The target is a bacterial SWIM-type domain-containing protein, possibly just one domain of it.

Target sequence: MARITLFAQSDAEEPFEVVFTREDGKLTIRCNCPEGISDRICEHKTRLASNDYLMLANPGEMRELMEAHLWVIQSPVSDLLLRLFDLQRDDKQDDRLREKIEHEIALAMKEGSLIDSP

Starting nanobody, numbered sequentially along the chain: QVQLVESGGGSVQAGGSLRLSCAASGSISFGNNAAWFRQAPGKGREGVAVIHLEGYYADAVKGRFTISQDNAKNTLYLQMNSLKPEDTAMYYCAAARMLRLGAPIGSPSVYDYWGQGTQVTVSS

In silico complex, binder last:
Amino acid sequence: MARITLFAQSDAEEPFEVVFTREDGKLTIRCNCPEGISDRICEHKTRLASNDYLMLANPGEMRELMEAHLWVIQSPVSDLLLRLFDLQRDDKQDDRLREKIEHEIALAMKEGSLIDSP
Amino acid sequence: QVQLVESGGGSVQAGGSLRLSCAASGSISFGNNAAWFRQAPGKGREGVAVIHLEGYYADAVKGRFTISQDNAKNTLYLQMNSLKPEDTAMYYCAAARMLRLGAPIGSPSVYDYWGQGTQVTVSS
């Protein structure tokens, strides 16, 4: 089992904790923000998974962020994130499709998604 | 709203150097998915240098150009040395929120965000 813990920017008193876990070839991602505790998608998980260093609360975690991102792009979670980002870029008005993709991402992050072997 | 703004272009004689900068505004970071493209008059937009895992440089600029990134300033750079007249082009900075493994990183089609461009003119 490998584990990476990153701290995400927060309007709260303390940063949110985002945990990437790699076990038995599966990647899970959890956040302790209100959305993450409810096993929903949140900006902390999605932005850190996409190597967005502006979301890091601790800039000294850049190397860890890159490693977590490498796990993500080797997993099917990356395809789902790319689909979500496409909808956001195109200013989509299809709330049903967006909510469906967000649910699929949340499920994959909670239950785990296989990481491709190099 | 995300904006990329290039600067540092200009006119220079062959053999000279220029350093291009690209500042990102809004909520986008360059991450590991940033590139410089160029377009000469009457030609298509071509990849020049890419930061992505292994990255790459176009054959025509290898050893002369260096791409780099300053995460603290959210800024991308292109150091251009030993400039030649054939380097004359409009230079564009580009970024993607995310690229999958095996993406065609030299293709403009995989990048989500683009700057307006900065002109580089190299005279004999």
């Amino acid at each position: 089992m490998a584990r990476i813990t990153l701290f995400a920017q927060s309007d709260a008193e303390e940063p949110f904790e985002v945990v990437f876990t790699r076990e038995d070839g599966k990647l899970t991602i959890r956040c302790n923000c209100p959305e993450g505790i409810s096993d929903r998608i949140c900006e902390h998980k999605t932005r850190l998974a996409s190597n967005d260093y502006l979301m890091l609360a601790n800039p000294g975690e850049m190397r860890e962020l890159m490693e977590a991102h490498l796990w993500v792009i080797q997993s099917p979670v990356s395809d789902l994130l790319l689909r979500l980002f496409d909808l956001q870029r195109d200013d989509k008005q299809d709330d049903r499709l967006r909510e469906k993709i967000e649910h699929e991402i949340a499920l994959a992050m909670k239950e785990g998604s296989l990481i491709d072997s190099p | 709203q995300v904006q990329l703004v290039e600067s540092g272009g200009g006119s220079v004689q062959a053999g000279g150097s220029l350093r291009l900068s690209c500042a990102a505004s809004g909520s986008i970071s360059f991450g590991n998915n940033a590139a410089w493209f160029r377009q000469a008059p009457g030609k298509g937009r071509e990849g020049v240098a890419v930061i992505h895992l292994e990255g790459y440089y176009a054959d025509a600029v290898k050893g002369r150009f260096t791409i780099s990134q300053d995460n603290a300033k959210n800024t991308l750079y292109l150091q251009m040395n030993s400039l030649k007249p054939e380097d004359t082009a409009m230079y564009y900075c580009a970024a993607a929120r995310m690229l999958r493994l095996g993406a065609p990183i030299g293709s403009p089609s995989v990048y989500d965000y683009w700057g307006q461009g900065t002109q580089v003119t190299v005279s004999s």

All structures and outcomes here were computed, so experiments might show different effects on binding.

The first variant was D112E in the nanobody's CDR3, where D112 packed against the target's R89 and formed a salt bridge with it, while lying near the target's like-charged D86. The modelled interface deteriorated sharply. E112 kept the salt bridge and the binder's N33 gained a hydrogen bond to target N51, but CDR1 lost contacts with target Y53 and M66, including a backbone hydrogen bond from F30. The longer acid may have shifted the whole binder, at a cost to CDR1.

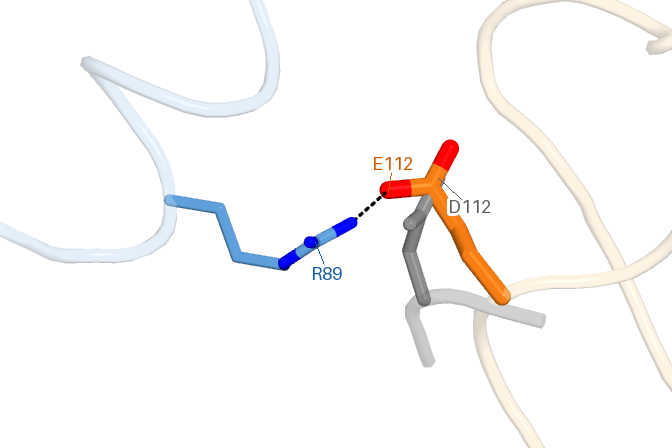
D112E beside target R89, with the old side chain in gray, the new one in orange and target residues in blue. Dashes in these pictures mark polar contacts in a single prediction; only those that persist from model to model count as bonds in the text.

F30D/L99T/D112Y also began from the starting design. F30 made its backbone hydrogen bond to target Y53, L99 grazed target I73, and D112 paired with R89. The result was a large deterioration, and the model could no longer place the binder reliably. Removing two hydrophobic side chains and a charge pair could all have mattered, but their effects could not be separated.

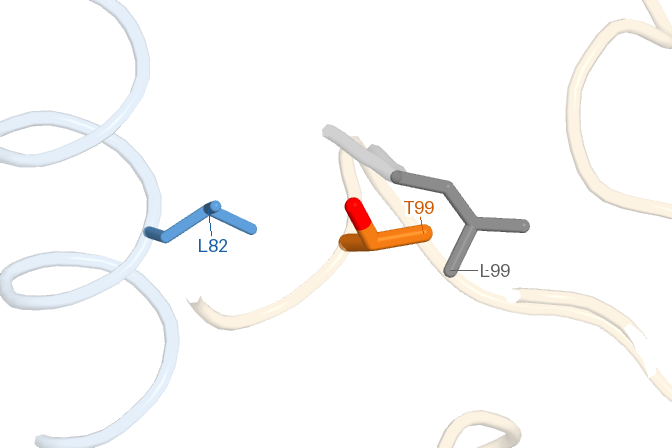
L99T near target L82, with the variant superimposed on the earlier design's pose.

R100L replaced the CDR3 arginine that formed a salt bridge with target D79. This change alone made the modelled interface much worse, leaving no dependable binding mode. Although the surrounding target helix is rich in leucines, a hydrophobic side chain cannot complement D79, and the charge pair was probably an important anchor.

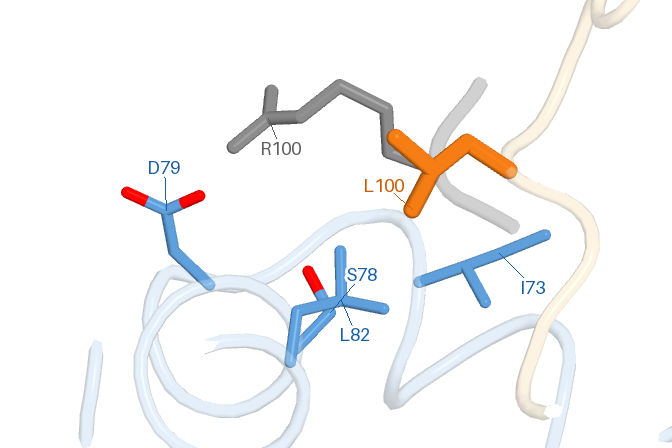
R100L with target I73, S78, D79 and L82.

G106Y put an aromatic ring at a CDR3 position that had no consistent contact with the target. The modelled interface improved, and this became the best design so far. Y106 made no lasting contact either, but the backbone of the binder's G31 gained a hydrogen bond to target N51. Any benefit was presumably indirect, perhaps because replacing glycine restricted the loop's motion.

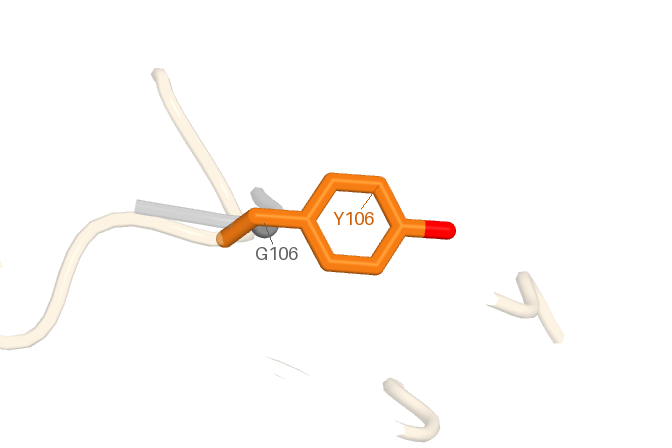
G106Y, with no target residue near enough to be drawn.

On the G106Y background, D112E again lengthened the acid that packed against target R89 and formed a salt bridge with it. The interface deteriorated severely, this time without a trustworthy pose. Since the charge was unchanged, side-chain reach seemed the likelier problem in this setting.

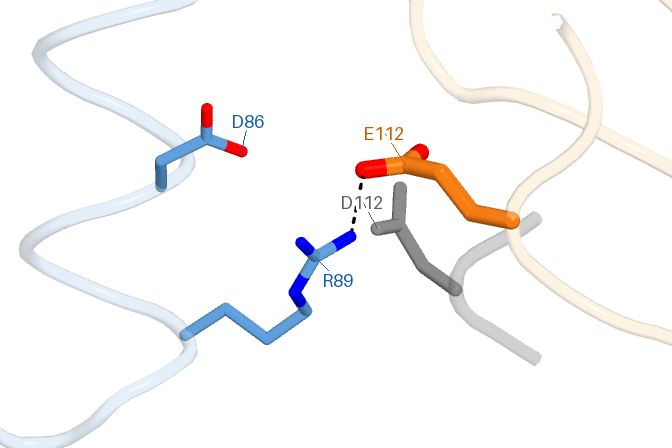
D112E with target D86 and R89.

S29G/G31S/N32T altered CDR1 of the G106Y design. S29 hydrogen-bonded to target D52 and packed against Y53 and L54, G31 bonded to N51 through its backbone, and N32 only brushed N51. A steep deterioration followed. S31 and T32 both hydrogen-bonded to N51 and packed against Y53 and M66, respectively, but G29 scarcely reached the serine's former partners. The new contacts may not have made up for that loss, though no single change could be blamed.

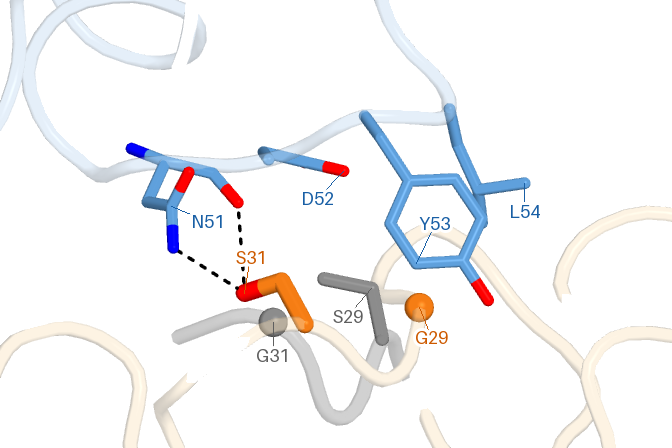
S29G and G31S with target N51, D52, Y53 and L54.

S29A removed only the hydroxyl from the serine that bonded to target D52 and lay against Y53 and L54. The modelled interface was far poorer. Alanine preserved the packing, but the bond to D52 disappeared, as did the one between binder G31 and target N51. The hydroxyl probably held this stretch of CDR1 in register, which would also fit the result for the variant containing S29G.

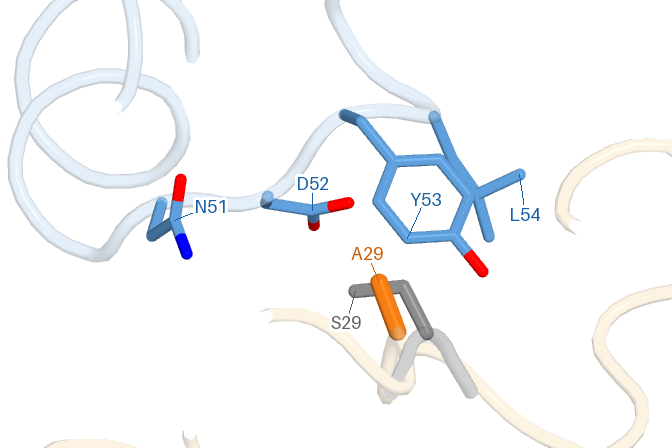
S29A with target N51, D52, Y53 and L54.

G31F added a large side chain where the binder's backbone hydrogen-bonded to target N51. The interface deteriorated badly, and no reliable pose emerged. The ring may have crowded the close approach to N51, or the loop may have needed a backbone shape that glycine adopts more readily.

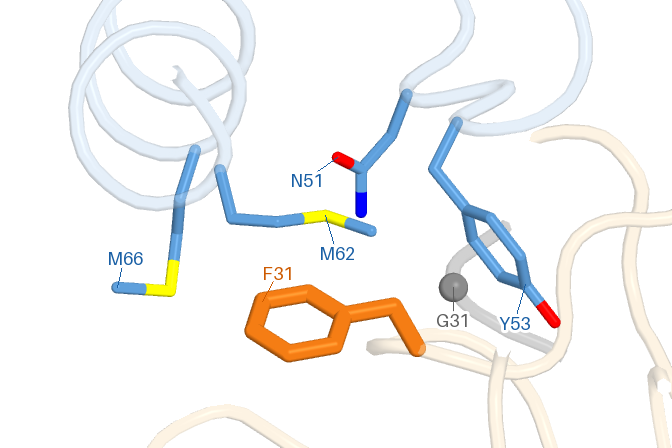
G31F with target N51, Y53, M62 and M66.

N33A/M98L/D112E changed both CDR1 and CDR3. N33 had no persistent target contact, M98 lay against target S50, H69, S78, L81, L82 and F85, and D112 paired with R89. Together the changes improved the modelled interface, and all three were carried forward with G106Y.

A33 remained out of contact, L98 kept the packing on S78, L81, L82 and F85, and E112 rested against R89 without a salt bridge. The binder's N32 also gained a hydrogen bond to target H69. Leucine, being less flexible than methionine, may have suited the hydrophobic patch, but neither M98L nor N33A was tested alone. Given its earlier results, D112E may simply have been tolerated in this company.

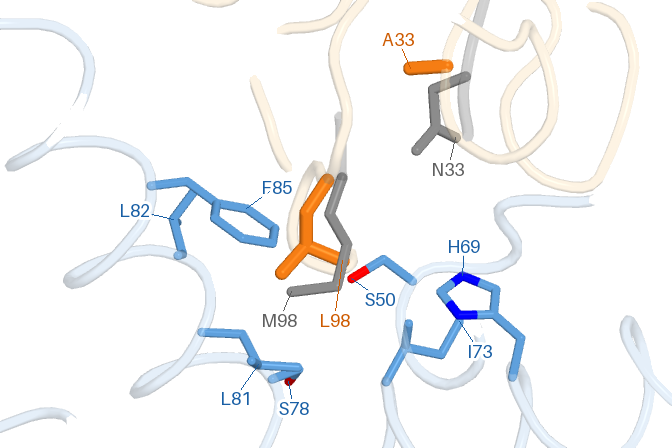
M98L and N33A with target S50, H69, I73, S78, L81, L82 and F85.

From that new best design so far came S27G/G31L/Y111N. S27 lightly touched target R47, D52 and L54, G31 made its backbone bond to N51, and Y111 just reached R89. The deterioration was large, with the binder's placement left uncertain. G31L was a plausible cause in light of G31F, although the two peripheral changes could have contributed.

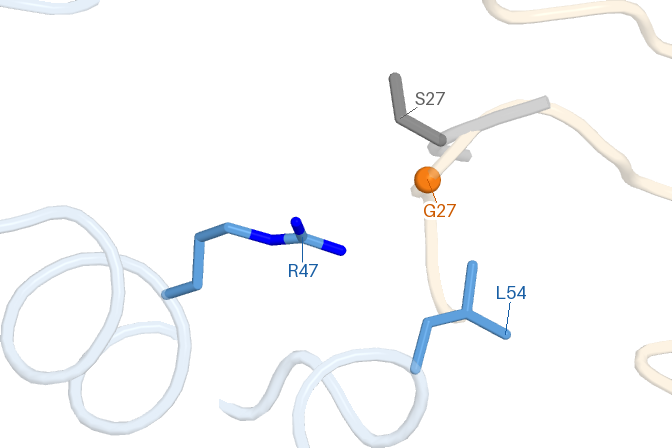
S27G near target R47 and L54, with the variant overlaid on the earlier design's pose.

G31N/R97Q/L101I replaced the glycine bonded to target N51, the arginine that packed against F85 and hydrogen-bonded to Q88, and the leucine resting on I73. Again the modelled interface deteriorated greatly and lacked a convincing pose. Losing glycine's freedom or arginine's reach could explain this, and the combination said little about isoleucine at 101.

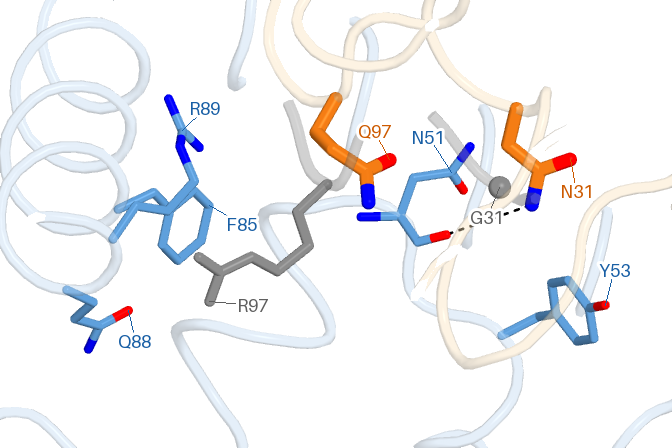
G31N and R97Q with target N51, Y53, F85, Q88 and R89.

E112K reversed the charge of the binder residue lying against target R89. The modelled interface deteriorated. K112 still packed there, joined by the binder's Y113, while framework N71 lost contact with target M62. Placing a positive charge beside arginine was probably unfavorable, even though the glutamate had formed no salt bridge.

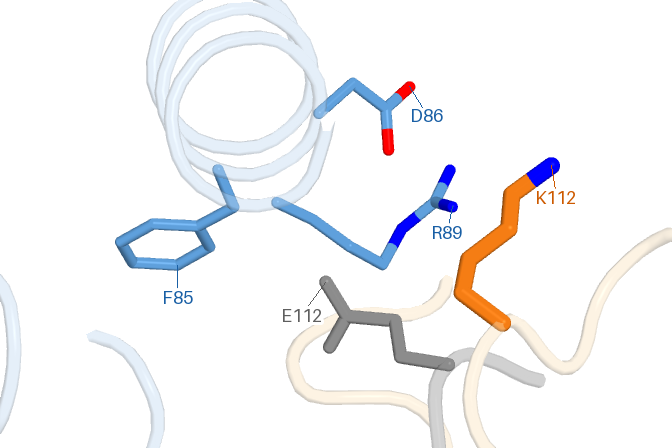
E112K with target F85, D86 and R89.

In CDR2, L53V shortened a leucine that packed against target L70 and I73. This gave a poorer interface. Valine retained only the L70 contact, suggesting that leucine's extra length was needed to span both hydrophobic residues on this helix.

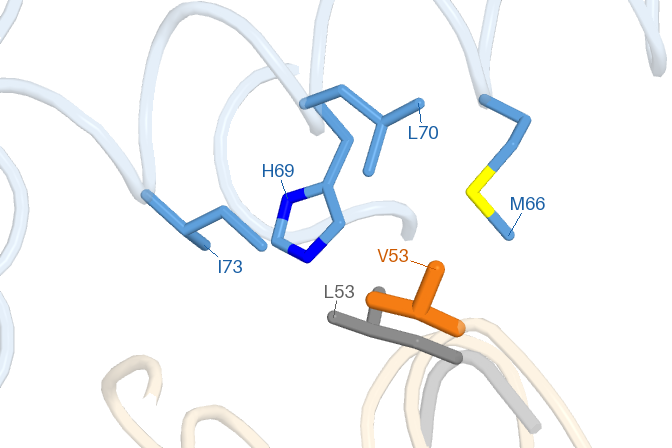
L53V with target M66, H69, L70 and I73.

N32E exchanged the CDR1 asparagine that hydrogen-bonded to target H69 for a longer, charged residue. The modelled interface suffered a marked deterioration. E32 packed against H69 without the bond. Binder S27, S29 and L98 picked up contacts with target R47, D52 and S50, respectively, but L98 lost S78 and L101 lost I73. Accommodating glutamate may have pulled CDR3 partly off its helical patch.

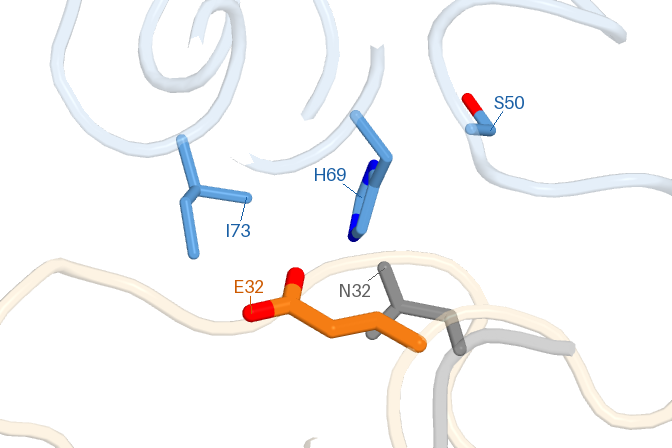
N32E with target S50, H69 and I73.

R97Y put a ring in place of the CDR3 arginine that lay against target F85 and hydrogen-bonded to Q88. The interface became much worse. Tyrosine kept F85, reached S50 and hydrogen-bonded to D52, and binder N32 now packed against target H69, but the Q88 bond was gone. The new contacts apparently could not replace it.

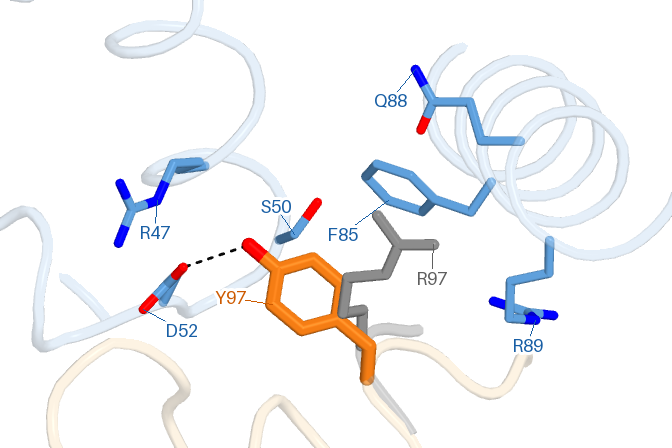
R97Y with target R47, S50, D52, F85, Q88 and R89.

R97K kept the positive charge at the same position, where arginine engaged target F85 and Q88. It too produced a large deterioration. Lysine packed against F85 but made no bond to Q88. Taken with the tyrosine and the glutamine-containing variant, this suggested that arginine's long reach and flat, hydrogen-bonding guanidinium group mattered more than charge alone.

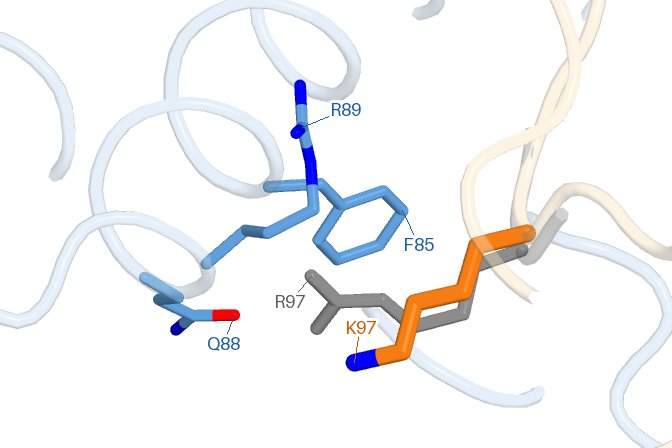
R97K with target F85, Q88 and R89.

N32G removed the CDR1 side chain that hydrogen-bonded to target H69. The modelled interface improved, and the change was kept. G32 only skimmed target S50 and N51, while the binder's L101 gained packing against Q74. Clearing this space may have let CDR3 settle against the helices, consistent with the poor results for glutamate and the threonine-containing variant. The H69 bond was evidently dispensable.

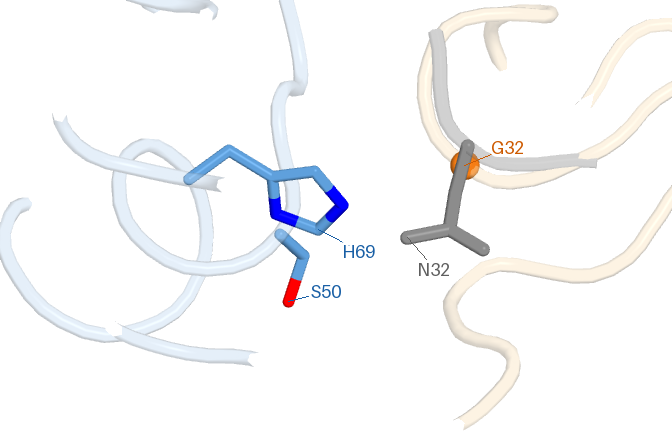
N32G with target S50 and H69.

The best design overall thus carried N32G/N33A/M98L/G106Y/D112E. Its modelled interface was confidently predicted and greatly improved over the start.

Final sequence: QVQLVESGGGSVQAGGSLRLSCAASGSISFGGAAAWFRQAPGKGREGVAVIHLEGYYADAVKGRFTISQDNAKNTLYLQMNSLKPEDTAMYYCAAARLLRLGAPIYSPSVYEYWGQGTQVTVSS

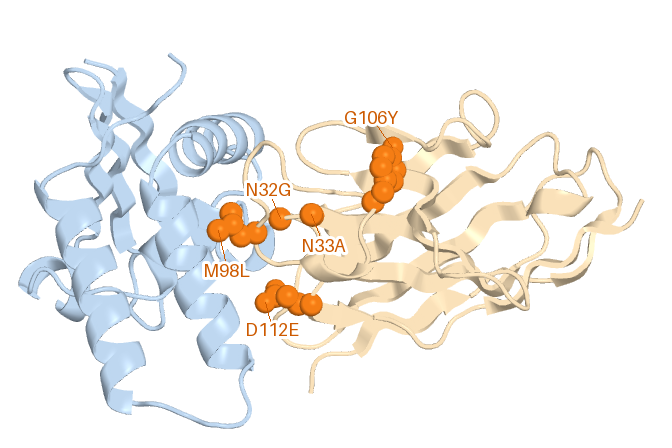
The whole final complex, with the target in pale blue, the binder in pale orange and side chains that differ from the start as orange spheres.

Against this target, the predictions favored a compact CDR1 along the target's N51 to L54 stretch. That meant serine at 29 to bond with D52, backbone hydrogen bonds from F30 and G31 to Y53 and N51, and glycine at both 31 and 32. Framework N71 and N74 also engaged Y53, though neither was varied. On the helices, the best design used leucine at 53 against M66, L70 and I73, at 98 against S78, L81, L82 and F85, and at 101 against I73 and Q74. Arginine was favored at 97 for F85 and Q88, and at 100 for D79. Beside R89, an acid at 112 was preferred to lysine, with glutamate succeeding only alongside N33A/M98L. Away from the contact surface, tyrosine was favored over glycine at 106.

The predictions argued against adding bulk at 31 or 32, removing the hydroxyl at 29, shortening L53 or replacing either arginine. Extra contacts were no guarantee of improvement, since several variants gained them while losing interactions that seemed to hold the loops in place.